# Mutating an antibody against a HicB-like antitoxin

The target is the HicB-like antitoxin domain-containing protein from Microvirga aerophila.

Target sequence: METIRLIVEKITLGEETAARVWSPDCSGLGIIAKSHEEAVTLANRAVADLRKSRGQDRPYETVVLRSTSDLSRRRRPGPQPLHR

Starting antibody Fv, numbered sequentially along each chain: VH: QVQLVQSGAEVKKPGSSVKVSCKASGYTFTSYDIHWVRQAPGQGLEWMGVILPLYDAADYNQRFKGRVTITADESTSTAYMELSSLRSEDTAVYYCARLDLRSFALDYWGQGTLVTVSS VL: DIVMTQTPLSLSVTPGQPASISCRSSRSLHQYSSFTLLHWYLQKPGQSPQLLIYKVSNRFIGVPDRFSGSGSGTDFTLKISRVEAEDVGVYYCSQQNFQPTTFGQGTKLEIK

All structures and outcomes here are computed predictions, not laboratory measurements.

## Trial 1: heavy-chain Y55D + L101E

What happens when two acidic side chains come in? Heavy-chain Tyr55 rests on the target's Ile7 and Trp22 and hydrogen-bonds to its Ser67, while heavy-chain Leu101 grazes target Thr12 and Leu13.

Result: The variant is predicted to bind far worse and is dropped. It has no reliable pose. Putting charges beside nonpolar surface may be costly, but either mutation could be responsible.

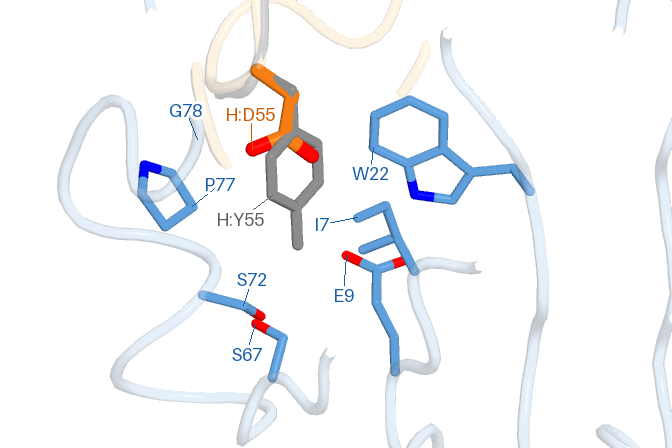
Heavy-chain Y55D, overlaid on the earlier pose near target Ile7, Trp22 and Ser67, with the old side chain gray, the new one orange and target residues blue. Each close-up shows one of several predicted models, with close polar atoms joined by dashes; the discussion ignores those that don't recur across predictions.

## Trial 2: heavy-chain L101Y + light-chain S34K

How do larger residues fare at these positions? Heavy-chain Leu101 makes only glancing contact. Light-chain Ser34 pairs backbones with target Ile32, lies against Ala33 and Lys34, and hydrogen-bonds to Glu38.

Result: This pair is also predicted to bind far worse, so the starting design stays. No dependable pose emerges, and crowding at either site is only a guess.

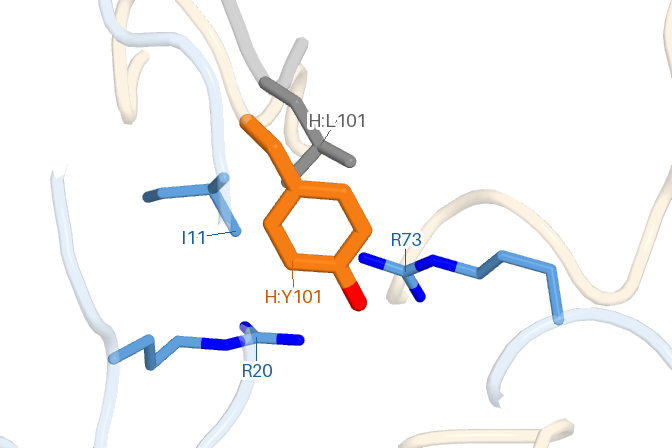
Heavy-chain L101Y, overlaid on the earlier pose near target Ile11, Arg20 and Arg73.

## Trial 3: heavy-chain D33Y

What does an aromatic ring do in place of an acid? Heavy-chain Asp33, in CDR-H1, forms a salt bridge with target Arg20.

Result: Predicted binding is far worse, and the mutation is discarded. The model cannot settle on a pose. Tyrosine is bulkier and uncharged, so the likely cause is the missing salt bridge, a poor fit, or both.

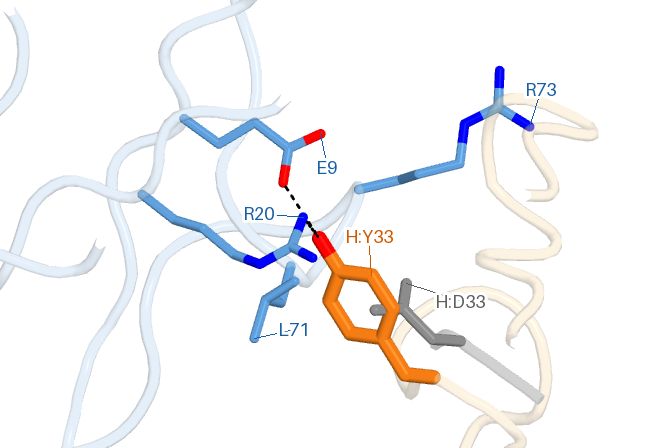
Heavy-chain D33Y with target Glu9, Arg20, Leu71 and Arg73.

## Trial 4: heavy-chain S31A

Does this hydroxyl matter? Heavy-chain Ser31 only brushes target Arg73.

Result: The variant is predicted to bind about as well as the start and is not kept. Ala31 has no lasting contact, and heavy-chain Glu74 loses its salt bridge to target Arg75. Neither interaction seems to contribute much.

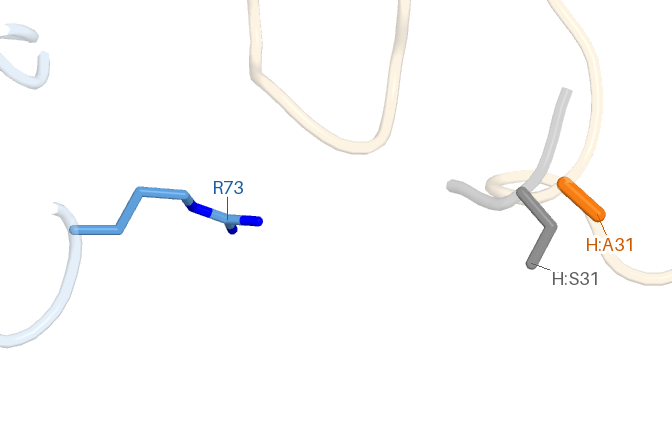
Heavy-chain S31A with target Arg73.

## Trial 5: heavy-chain L52M + light-chain F35Y

What comes of two conservative swaps? Heavy-chain Leu52 leans on target Trp22. Light-chain Phe35 touches target Leu13, Glu16, Ala18 and the strand running from Ile32 toward Lys34.

Result: The pair is predicted to bind better and becomes the best design so far. Both new residues keep the same partners, while heavy-chain Tyr55 loses target Ile7. Flexible methionine may fit the tryptophan more closely, but the contacts explain little and neither mutation is isolated.

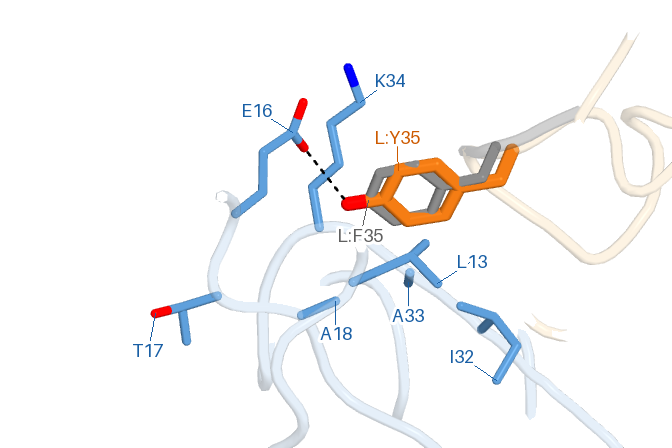
Light-chain F35Y with target Leu13, Glu16, Ala18, Ile32 and Lys34.

## Trial 6: light-chain Y35F + N97D

What if position 35 reverts while CDR-L3 gains an acid? Light-chain Tyr35 spans the patch from target Leu13 to Lys34, and light-chain Asn97 grazes target Gly30.

Result: Predicted binding is better again, and both mutations carry forward alongside heavy-chain Met52. Phe35 now touches just Ile32, Ala33 and Lys34, Asp97 still only skims Gly30, and light-chain Phe98 reaches target Leu50.

Other contacts disappear, including the backbone hydrogen bond from heavy-chain Arg102 to target Gly14. The antibody may sit a little differently, but the contacts offer no clear explanation.

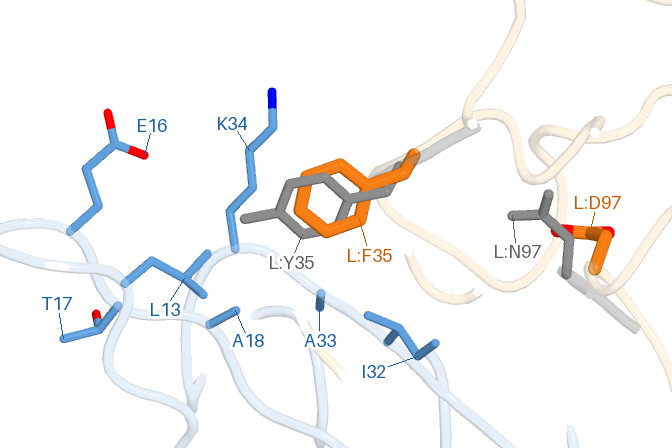
Light-chain Y35F + N97D, with target Leu13, Ile32, Ala33 and Lys34 drawn.

## Trial 7: heavy-chain A57F

How does a large ring compare with a methyl group? Heavy-chain Ala57, in CDR-H2, touches target Trp22.

Result: This variant is predicted to bind better and takes over as the best design so far. Phe57 covers both Trp22 and Pro24. Heavy-chain Asp59 gains a hydrogen bond to target Ser27, and light-chain Gln31 a backbone hydrogen bond to target Arg45. Aromatic rings pack well against tryptophan and proline, so burying more nonpolar surface probably accounts for the gain.

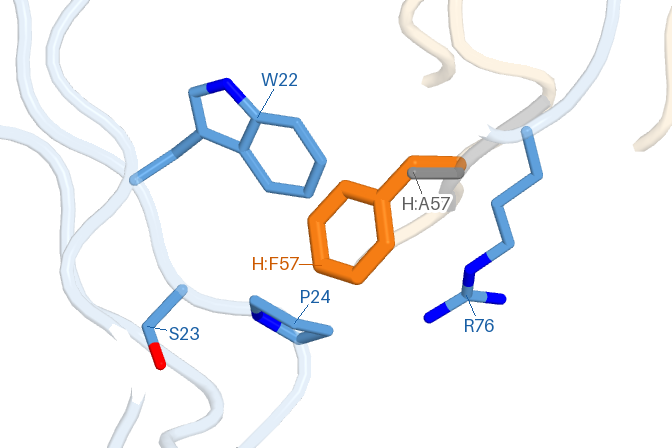
Heavy-chain A57F with target Trp22, Ser23 and Pro24.

## Trial 8: light-chain L37F

What does phenylalanine do in CDR-L1? Light-chain Leu37 sits against target Ile32.

Result: The design is predicted to bind worse, so leucine stays. Phe37 adds contact with target Leu13, but heavy-chain Arg102 loses that residue while regaining its bond to Gly14. Hydrogen bonds from light-chain Ser33 to target Ile32 and from heavy-chain Tyr55 to target Ser67 also vanish. The ring seems to displace its neighbors.

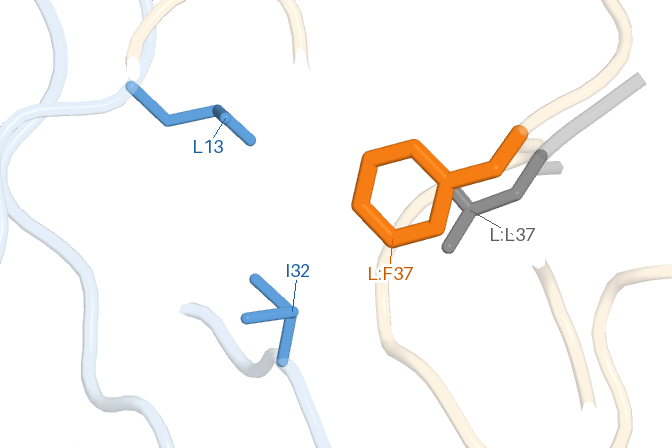
Light-chain L37F with target Leu13 and Ile32.

## Trial 9: heavy-chain Y55R + F57N

How do polar residues compare with the CDR-H2 rings? Heavy-chain Tyr55 now hydrogen-bonds to target Glu9 and Ser67 and packs against Glu9, Trp22 and Pro77. Heavy-chain Phe57 covers target Trp22 and Pro24.

Result: Binding is predicted to be far worse, and the pair is rejected. The pose moves. Arg55 forms a salt bridge with Glu9 but sits near positively charged target Arg20, and Asn57 hardly reaches its partners. Repulsion and lost packing may both contribute.

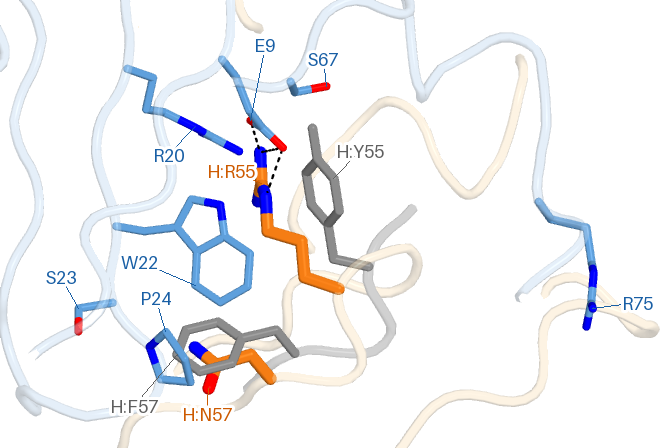
Heavy-chain Y55R + F57N with target Glu9, Arg20, Trp22 and Pro24.

## Trial 10: heavy-chain F104L + light-chain S34W

What if one side chain shrinks and another grows? Heavy-chain Phe104, in CDR-H3, contacts target Ile11 and Ile32. Light-chain Ser34 hydrogen-bonds to target Glu38 and the backbones of Ile32 and Lys34.

Result: The combination is predicted to bind far worse and is set aside. Leu104 loses Ile11. Trp34 keeps the backbone pairing with Ile32 but gives up the other bonds, and light-chain Ser33 loses its bond too. Weaker packing and a disrupted polar network are both plausible causes.

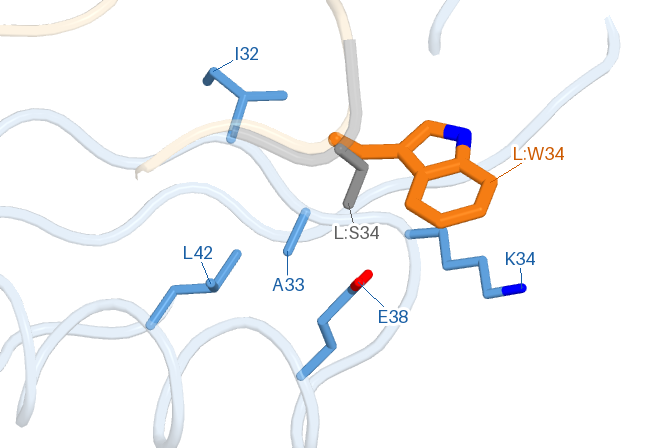
Light-chain S34W with target Ile32, Lys34 and Glu38.

## Trial 11: light-chain F35Y + Q99H

How does tyrosine fare with a different companion? Light-chain Phe35 lies along target Ile32, Ala33 and Lys34, and light-chain Gln99 touches target Gly28.

Result: Predicted binding is essentially unchanged, and neither mutation is adopted. Tyr35 loses Ala33, while His99 still meets Gly28. Both positions appear to tolerate these swaps, unless their effects cancel.

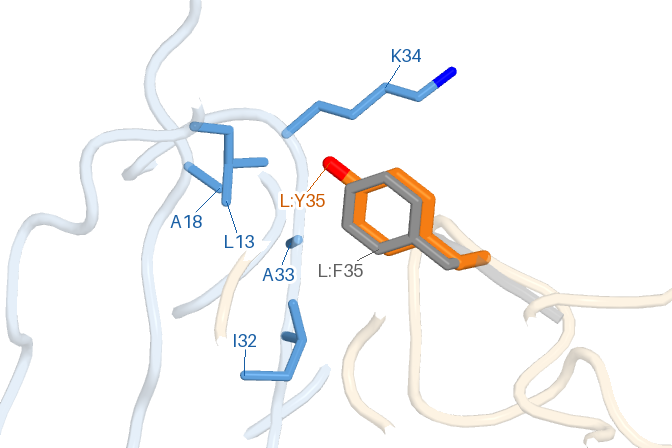
Light-chain F35Y with target Ile32, Ala33 and Lys34.

## Trial 12: heavy-chain F57R

How does arginine compare with phenylalanine? Heavy-chain Phe57 rests on target Trp22 and Pro24.

Result: With arginine, the design is predicted to bind worse, so Phe57 remains. Arg57 keeps Trp22 and hydrogen-bonds to the target backbone at Ser23 and Pro24, but no longer packs on the proline. Heavy-chain Asp59 also loses a hydrogen bond to target Ser27. The new bonds, which must compete with water, apparently cannot replace the ring's packing.

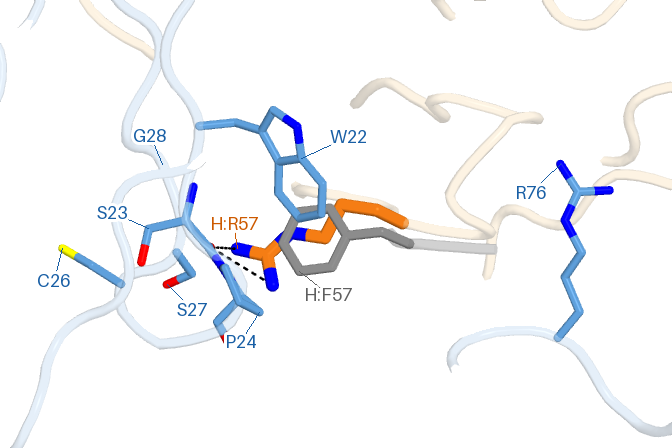
Heavy-chain F57R with target Trp22, Ser23, Pro24 and Ser27.

## Trial 13: heavy-chain Y55L

What does a purely nonpolar side chain do here? Heavy-chain Tyr55 combines packing on target Glu9, Trp22 and Pro77 with hydrogen bonds to Glu9 and Ser67.

Result: This single mutation is predicted to bind far worse and is not kept. Leu55 retains only Trp22. The site probably needs tyrosine's combination of a broad ring and a hydroxyl, which aspartate and arginine also lack.

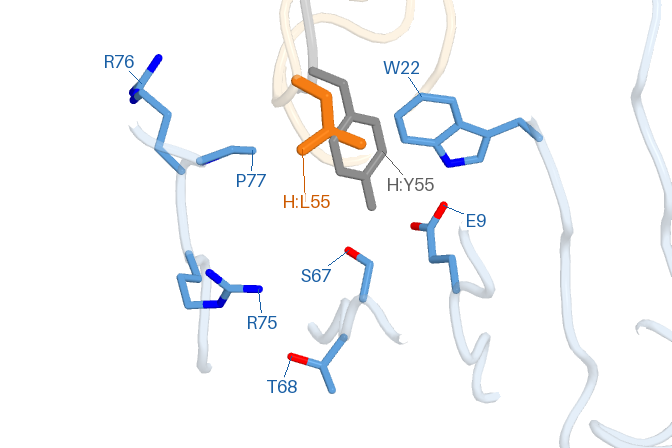
Heavy-chain Y55L with target Glu9, Trp22, Ser67 and Pro77.

## Trial 14: heavy-chain F104P + light-chain L37F

What if a ring leaves one chain and joins the other? Heavy-chain Phe104 and light-chain Leu37 both touch target Ile32, and Phe104 also reaches Ile11.

Result: The pair is predicted to bind worse and is discarded. Pro104 trades both isoleucines for target Leu13, Phe37 touches Ile32, and light-chain Ser33 again loses its hydrogen bond. Since L37F alone was unfavorable, proline's share is unclear.

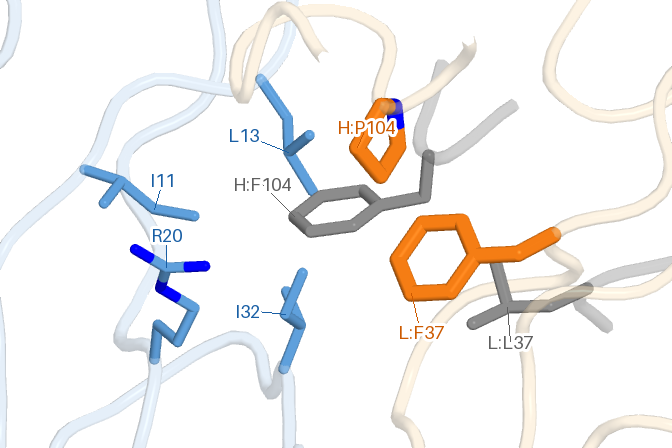
Heavy-chain F104P + light-chain L37F with target Ile11, Leu13 and Ile32.

## Trial 15: heavy-chain D56L

Does the charge between the CDR-H2 rings matter? Heavy-chain Asp56 has no persistent target contact.

Result: The variant is predicted to bind about equally well, so aspartate stays. Leu56 finds no steady partner either, though heavy-chain Leu101 picks up target Ile11. This side chain probably faces mostly solvent.

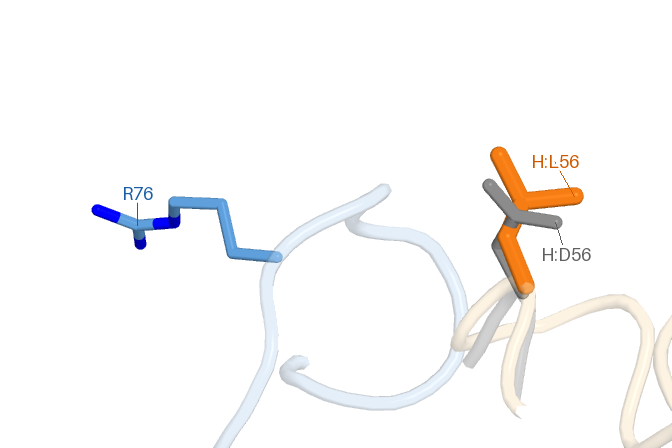
Heavy-chain D56L with target Arg76.

## The final design

The best overall is the trial 7 design, carrying heavy-chain L52M + A57F and light-chain N97D. It has a confidently modelled interface and is predicted to bind far better than the start.

Final sequence: VH: QVQLVQSGAEVKKPGSSVKVSCKASGYTFTSYDIHWVRQAPGQGLEWMGVIMPLYDFADYNQRFKGRVTITADESTSTAYMELSSLRSEDTAVYYCARLDLRSFALDYWGQGTLVTVSS VL: DIVMTQTPLSLSVTPGQPASISCRSSRSLHQYSSFTLLHWYLQKPGQSPQLLIYKVSNRFIGVPDRFSGSGSGTDFTLKISRVEAEDVGVYYCSQQDFQPTTFGQGTKLEIK

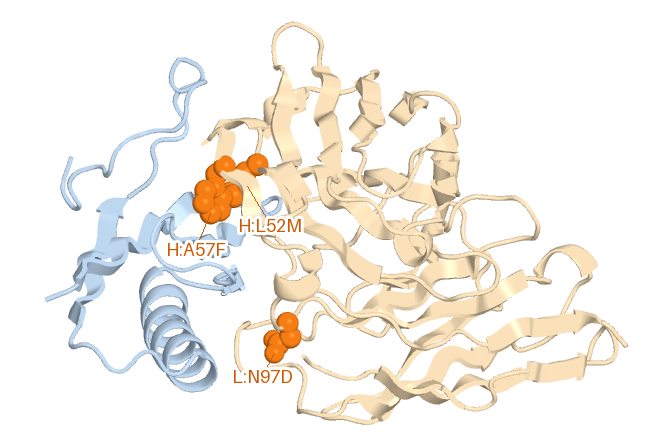
The final complex, with the target pale blue, the antibody pale orange and side chains that differ from the start as orange spheres.

## What this target wants

The predictions favor nonpolar packing around target Trp22, supplied by heavy-chain Met52, Tyr55 and Phe57. Tyr55 adds hydrogen bonds to target Glu9 and Ser67, and Phe57 extends to Pro24. They also favor keeping heavy-chain Asp33 opposite target Arg20.

Around target Ile32, the favored design uses small, polar light-chain Ser33 and Ser34 for hydrogen bonds, with light-chain Phe35 and Leu37 and heavy-chain Phe104 for packing. The evidence for Ser34 and Phe104 comes from paired mutations, and Ser33 was never varied.

The predictions argue against removing either CDR-H2 ring, putting tyrosine at heavy-chain 33, or enlarging light-chain Leu37 to phenylalanine. Heavy-chain positions 31 and 56, which have little contact with the target, appear more forgiving.